User: The target is a bacterial cupin domain-containing protein.

Target sequence: MIDHEENIKSIELRGDSLKNIKKQILIGPKDGFNGYMRMFTIGENGYTPYHTHDWYHVNYVTEGKGILRLGETENKLEKGSIAYVSPGMKHQFINTGKGDLKLLCLVPEKGDSY

Starting minibinder: VRRREEDEQQLQRLLQYIPEEDQDEFELIYRQVMRQPASLQQELQQIAQQIEQAGQSNSAAARARRQRLLRRIYNRFVYLLF

This is the structural model for those sequences.
Amino acid sequence: MIDHEENIKSIELRGDSLKNIKKQILIGPKDGFNGYMRMFTIGENGYTPYHTHDWYHVNYVTEGKGILRLGETENKLEKGSIAYVSPGMKHQFINTGKGDLKLLCLVPEKGDSY
Amino acid sequence: VRRREEDEQQLQRLLQYIPEEDQDEFELIYRQVMRQPASLQQELQQIAQQIEQAGQSNSAAARARRQRLLRRIYNRFVYLLF
Repeated sequence: MIDHEENIKSIELRGDSLKNIKKQILIGPKDGFNGYMRMFTIGENGYTPYHTHDWYHVNYVTEGKGILRLGETENKLEKGSIAYVSPGMKHQFINTGKGDLKLLCLVPEKGDSY
Repeated sequence: VRRREEDEQQLQRLLQYIPEEDQDEFELIYRQVMRQPASLQQELQQIAQQIEQAGQSNSAAARARRQRLLRRIYNRFVYLLF
């Protein structure tokens, strides 16, 4: 399989714990991958929940600037930043820049569904 | 397989009461929750039943109630999408 992110449906997520989040499932088990590769687009002043879950995720920042709260530590993000968030680690991504903060997010099969 | 068919039938019924701009996110949440332990599934089913009940009326109060129930679903379950 080969495709482009512009052809993948982008879904706006809502809730009181987050702001300005769009999600795309780019690659998953339907393609033979034992997990999900997702793209999150965090708009200006946007943020993900400050939360935990019992699976890991791996992140790569493709665009923008922000902060990853990882436990009690704030970490600056920029294009090319990588992160591993272990199961149970409290974390939050925050857009602190102009324009979008975009990041790839890889999770195991239990971390998402279609 | 039979459970999956029943879940999809319920999802299609519920979507009739979900605003178009919310349907994609609701589908993701519904399907993700149905993969979880039974207690979490039951939480969603209880709220969904209230949405169906409120869907018997098109009054302003019923529409407002469905909107509040939908927001409750988002706040409870959206973490599963991250």

The structures and binding effects discussed here are all computed predictions, not measurements.

Round 1 is L28F. The binder's Leu28, on helix 2, packs against target Ile11 and Tyr114. Does this reduce predicted binding?

Advisor: Yes, sharply, so the starting sequence remains the working design. No reliable pose emerges. A rigid aromatic ring may be too bulky for this spot.

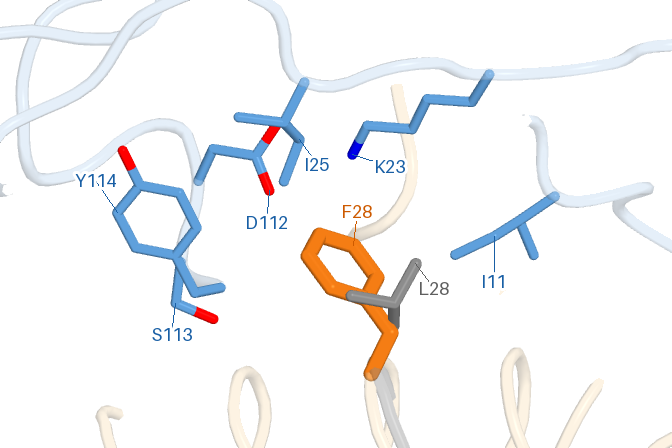
L28F overlaid on the earlier pose, with the old side chain gray, the new one orange and target residues, including Ile11 and Tyr114, blue. These views use one predicted model apiece and draw its polar contacts as dashes; the text follows the consensus of the predictions, so the two can differ.

User: Round 2 is E21F/E25D/R71H/Y79H. Binder Glu21 and Glu25 bond to target Arg14, Arg71 pairs with target Asp16, and Tyr79 grazes target His51. Would this help or hurt?

Advisor: It is predicted to hurt badly and is discarded. Without a trustworthy pose, the contacts cannot say which mutation is responsible.

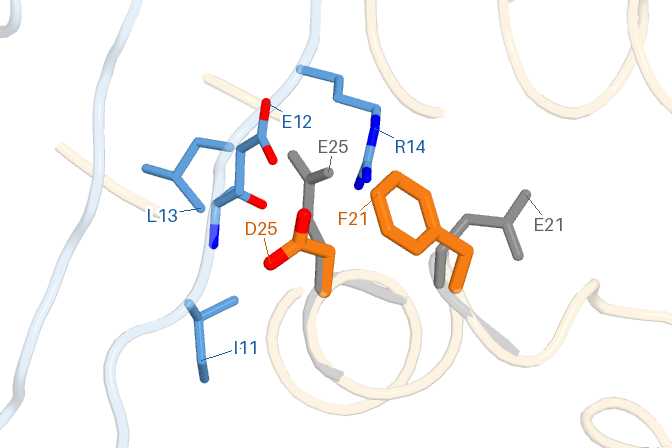
E25D and E21F overlaid on the earlier pose, near target Leu13 and Arg14.

User: Round 3 is R35K/V78A. Binder Arg35 hydrogen-bonds to the target backbone at Glu109 and Asp112, and Val78, on helix 4, rests on target Leu18. Is this a better binder than the working design?

Advisor: No, they are predicted to be on par, so nothing is adopted. Lys35 keeps those backbone bonds, while Ala78 only brushes target Leu18. New hydrogen bonds from binder Gln32 and Tyr79 may offset the lost packing.

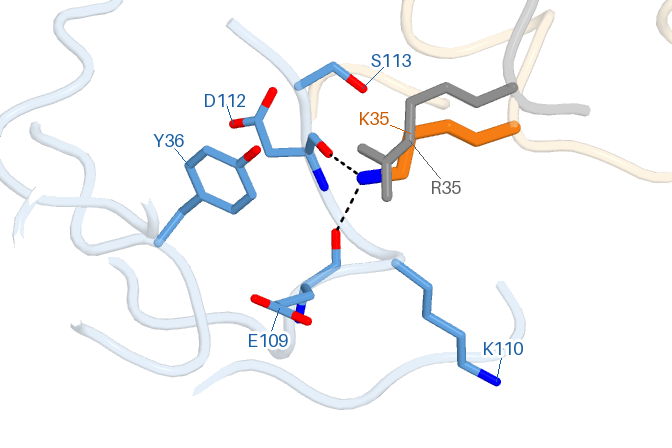
R35K beside target Glu109, Asp112 and Ser113.

User: Round 4 is E25A/Y74F/Y79Q/F82P. Binder Glu25 and Tyr74 lie against target Arg14, and Tyr79 skims target His51. The terminal Phe82 fills a pocket including target Leu13, Leu18, Ile21, Phe40, Pro49 and His51. Is this variant worse at binding?

Advisor: Yes, it is predicted to be worse and is dropped. The pose shifts, and Pro82 sits against target Tyr36 instead. Phe74 and Gln79 pack on target Arg14 and His51, but Ala25 makes little contact. Vacating the pocket is a plausible cause, though not an isolated one.

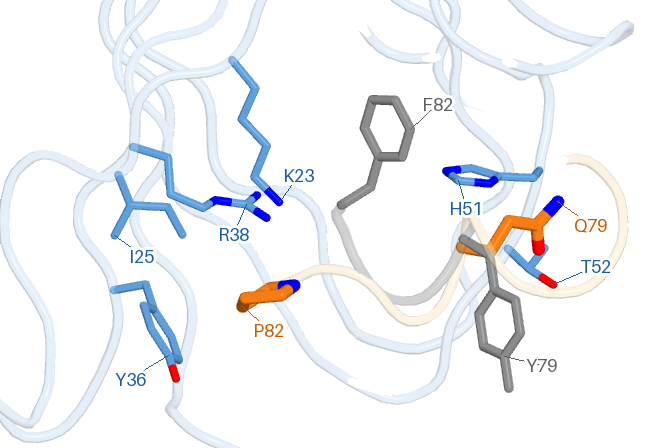
F82P and Y79Q near target Tyr36, Arg38 and His51, with the old binder laid onto the new pose.

User: Round 5 is G55A/S57A/Y74M/F82V. Binder Gly55 and Ser57 have no steady contacts, Tyr74 leans on target Arg14, and Phe82 occupies the pocket. Could this weaken the interaction?

Advisor: Yes, the prediction is weaker, so it is set aside. Met74 hardly reaches target Arg14. Val82 keeps target Phe40 and His51 but loses Leu13, Leu18 and Ile21, suggesting that it is too short to span the pocket.

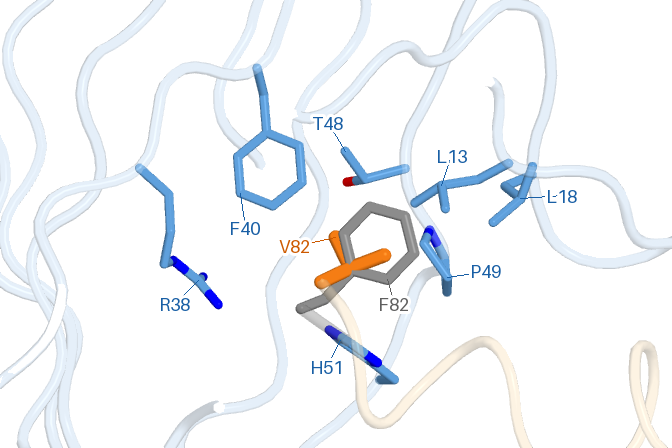
F82V among target Leu13, Leu18, Phe40 and His51.

User: Round 6 is D24Y/L81I. Binder Asp24 forms a salt bridge with target Lys9, and Leu81 packs on target Leu13. What does this do to binding?

Advisor: It weakens predicted binding and is not kept. Tyr24 still touches target Lys9 but cannot pair with its charge. Ile81 loses target Leu13, and binder Gln32 loses its bonds to target Ser113. Any of these could contribute.

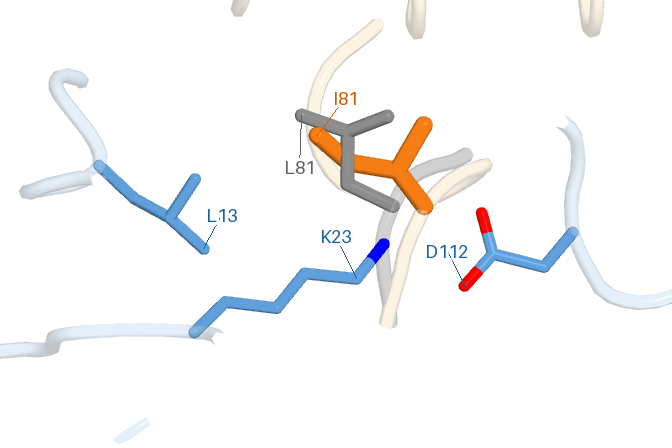
L81I near target Leu13 and Lys23.

User: Round 7 is L28V/R35K. Binder Leu28 meets target Ile11 and Tyr114, while Arg35 bonds to the target backbone and lies against Ser113. Does this reduce binding?

Advisor: No, it increases predicted binding and becomes the working design. Val28 touches the target only lightly. Lys35 retains the backbone bonds and adds one to target Ser113, while binder Gln32 gains one to target Gly111. The helix may settle more comfortably against this stretch, but neither mutation is tested alone.

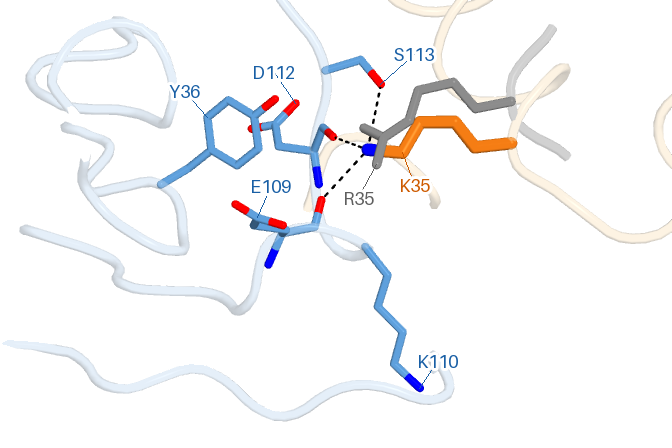
R35K with target Glu109, Asp112 and Ser113.

User: Round 8 is V28F/K35Q/N75S/Y79F. Binder Val28 grazes target Ile11, Lys35 bonds to target Glu109, Asp112 and Ser113, Asn75 bonds to target Asp16, and Tyr79 packs on target His51. Help or hurt?

Advisor: Hurt, by a large predicted margin, so it is dropped. No dependable pose is found. Phe28 had that effect alone, making it the leading suspect.

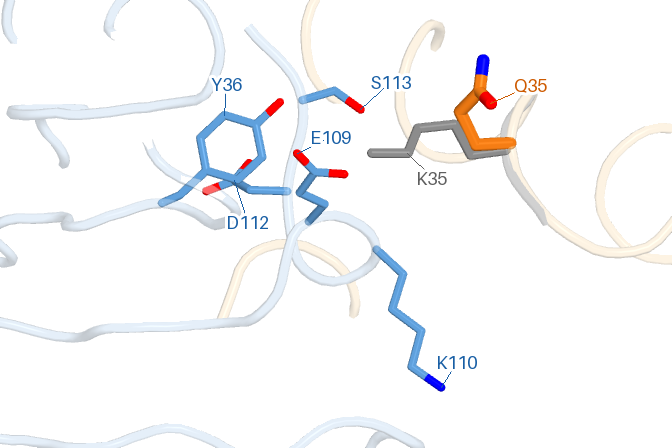
K35Q overlaid on the earlier pose, near target Glu109, Asp112 and Ser113.

User: Round 9 is R71N. Binder Arg71, on helix 4, now only brushes target Asp16. Is this the better binder?

Advisor: No, the predictions are level, and Arg71 stays. Asn71 has no lasting contact, so this position probably contributes little.

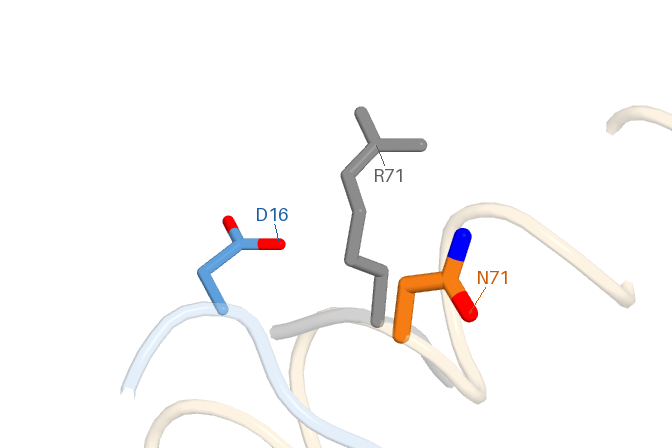
R71N near target Asp16.

User: Round 10 is E25L. Binder Glu25 packs on target Leu13 and Arg14, forming both a salt bridge and a hydrogen bond with that arginine. Is the variant worse?

Advisor: No, it is predicted to be better and becomes the working design. Leu25 gives up the polar bonds but packs across target Ile11, Leu13 and Arg14. Covering this greasy patch apparently outweighs the charge pair, perhaps because binder Asp22 already partners the arginine.

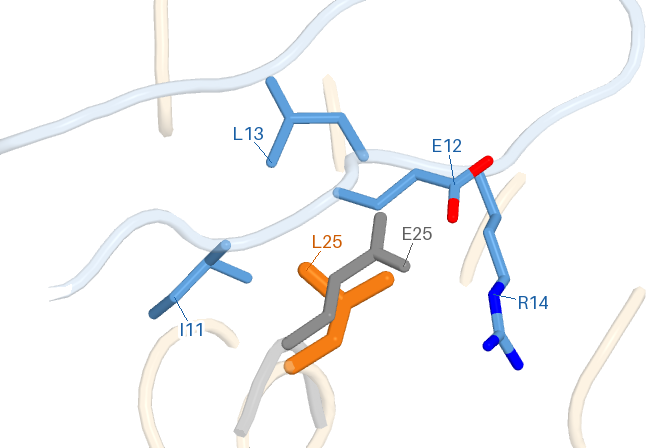
E25L against target Ile11, Leu13 and Arg14.

User: Round 11 is L25Q/Q32K/K35R/V78A. Binder Leu25 covers that patch, Gln32 and Lys35 hydrogen-bond along target Glu109 to Ser113, and Val78 touches target Leu18. Could this weaken the interaction?

Advisor: Yes, it likely weakens it greatly, and it is discarded. Gln25 loses target Ile11, Arg35 lacks the backbone bonds, and Ala78 has little reach. Lys32 pairs with target Asp112 but approaches the like-charged Lys23. Lost packing and repulsion may add up.

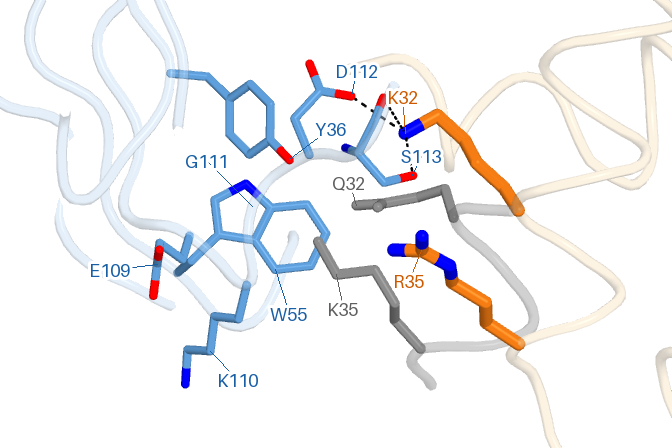
Q32K and K35R near target Glu109, Asp112 and Ser113.

User: Round 12 is D22Y/F82W. Binder Asp22 has its salt bridge to target Arg14, and Phe82 sits in the pocket. What happens to binding?

Advisor: Predicted binding falls steeply, so neither is kept. Tyr22 merely packs on the arginine. Trp82 reaches target His91, Phe93 and Leu103 but abandons Leu13, Leu18 and Ile21. Either the missing charge or the repositioned ring could be costly.

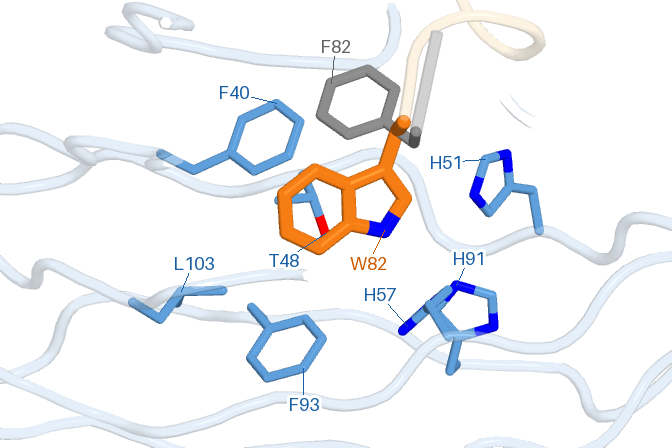
F82W among target Phe40, His91, Phe93 and Leu103.

User: Round 13 is Q32M. Binder Gln32 hydrogen-bonds to target Lys110, Gly111 and Ser113. Does this reduce binding?

Advisor: No, predicted binding holds, and Gln32 stays. Met32 packs on target Trp55 and on Gly111 through Ser113, seemingly replacing hydrogen bonds with nonpolar contact of similar value.

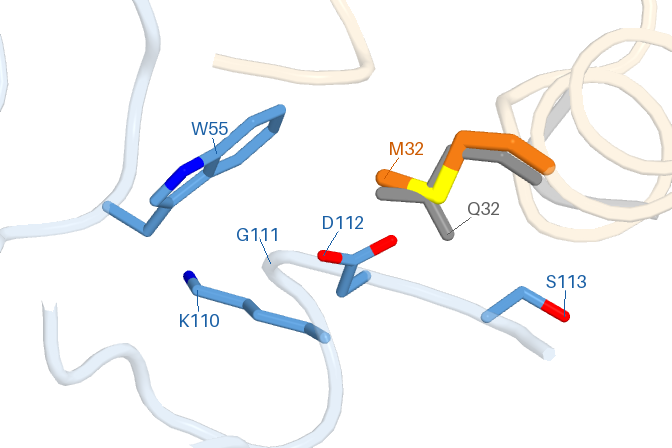
Q32M beside target Trp55, Gly111, Asp112 and Ser113.

User: Round 14 is R71N/F82L. In the current pose, binder Arg71 pairs with target Asp16, and Phe82 fills the pocket. Would this help or hurt?

Advisor: Neither, by the prediction, so the working design stands. Asn71 again lets go. Leu82 touches target Leu13, Phe40, Pro49 and His51, and its backbone bonds to target His53. The pocket evidently does not require an aromatic ring.

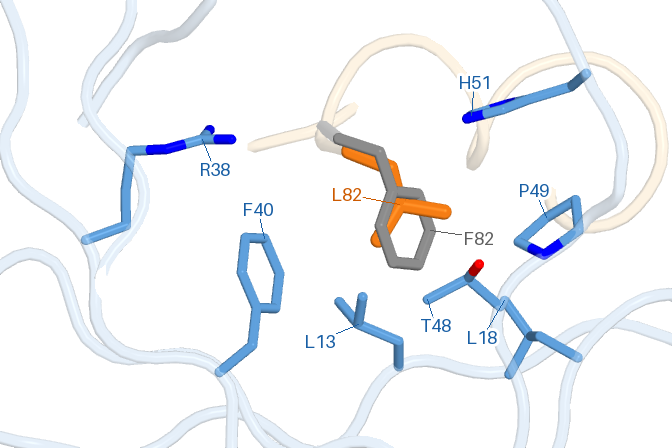
F82L among target Leu13, Phe40, Pro49 and His51.

User: Round 15 is Q32E/V78K. Binder Gln32 bonds along target Lys110 to Ser113, and Val78 rests on target Leu18. Is this a better binder?

Advisor: No, it is predicted to be far poorer and is dropped. Glu32 disengages, and binder Lys35 loses its usual bonds. Lys78 leaves target Leu18 for Asp16 and Pro49. Glutamate cannot donate hydrogen bonds as glutamine does and may be repelled by target Asp112, though Lys78 could share the blame.

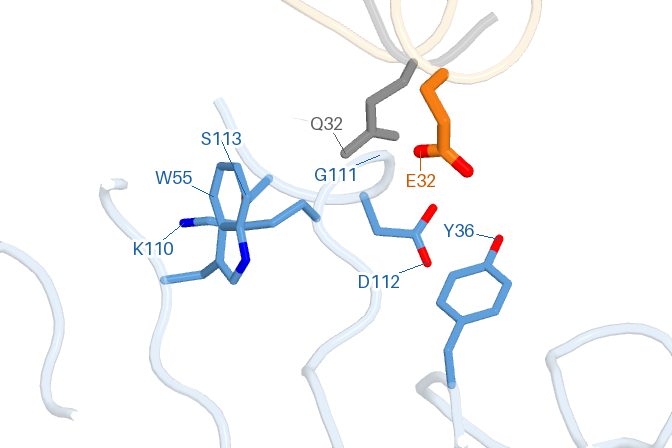
Q32E near target Lys110, Gly111, Asp112 and Ser113.

User: Round 16 is E21P. Binder Glu21 bonds to target Arg14 through its own backbone. Is the variant worse?

Advisor: No, it is predicted to be equivalent, and Glu21 stays. Pro21 preserves that bond, which probably explains why the side chain matters little here.

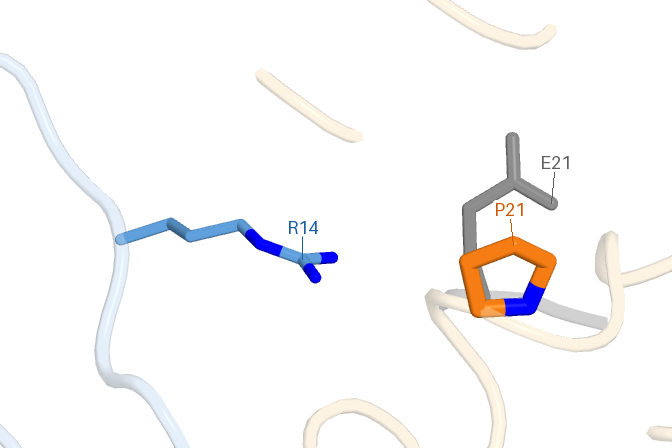
E21P beside target Arg14.

User: Round 17 is V28L/I29V/Q32M/F82L. Binder Val28 skims target Ile11 and Tyr114, Ile29 has no steady contact, Gln32 bonds around target Gly111, and Phe82 occupies the pocket. Could this weaken the interaction?

Advisor: Unlikely; it is predicted to strengthen it and becomes the working design. Leu28 packs on target Ile11 and Tyr114 again, Met32 meets target Trp55, and Leu82 spans the pocket, including target Ile21. Val29 stays clear. Met32 and Leu82 looked neutral earlier, so the gain may depend on the combination.

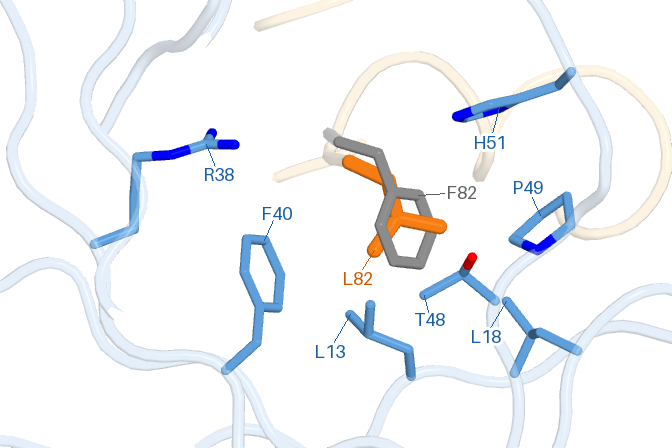
F82L in the pocket of target Leu13, Phe40, Pro49 and His51.

User: Round 18 is L28N/K35N/L80A/L82I. Binder Leu28 packs on target Ile11 and Tyr114, Lys35 bonds to the target backbone, Leu80 brushes target Trp55, and Leu82 holds the pocket. What does this do to binding?

Advisor: It greatly weakens predicted binding and is discarded. Ile82 remains in the pocket and Ala80 meets target Tyr114, but Asn28 scarcely touches, Asn35 detaches and binder Met32 loses its packing. Loosening this end of helix 2 is the likely problem.

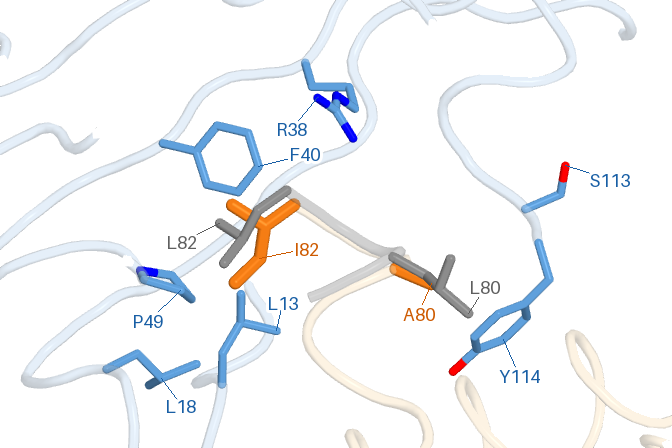
L82I and L80A near target Leu13, Phe40 and Tyr114.

User: Which design is best overall?

Advisor: The one from round 17, which carries E25L/I29V/Q32M/R35K/F82L relative to the start and is predicted to bind far better, with a confidently modelled interface.

Its sequence: VRRREEDEQQLQRLLQYIPEEDQDLFELVYRMVMKQPASLQQELQQIAQQIEQAGQSNSAAARARRQRLLRRIYNRFVYLLL

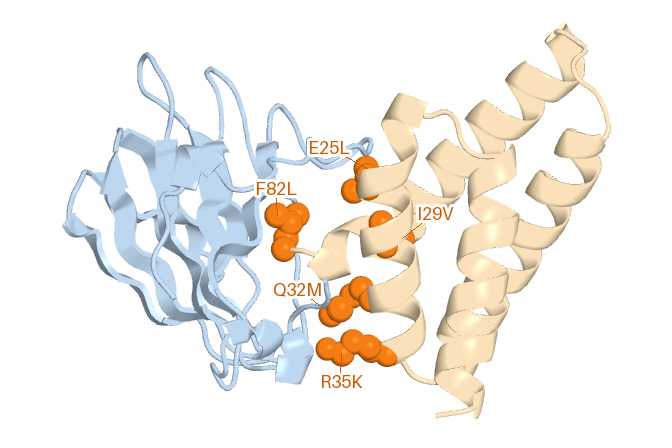
The whole final complex, with the target pale blue, the binder pale orange and side chains that differ from the start as orange spheres.

User: What does this target want from a binder?

Advisor: Along binder helix 2, the predictions favor leucine at 25 over target Ile11 and Leu13, leucine or valine at 28, methionine or glutamine at 32, and lysine at 35 reaching the target backbone at Glu109 and Asp112. The best design also keeps Asp22 and Asp24 opposite target Arg14 and Lys9.

At the other end, they favor leucine or phenylalanine at 82, spanning the pocket from target Leu13 to Phe40 and His51. Binder Tyr74, Asn75 and Val78 support it against target Arg14, Asp16 and Leu18. Positions 21 and 71 look tolerant.

The clearest thing to avoid is phenylalanine at 28. The predictions also disfavor a charge at 32, shorter polar residues at 35, and proline, valine or tryptophan at 82, although these appear only alongside other mutations.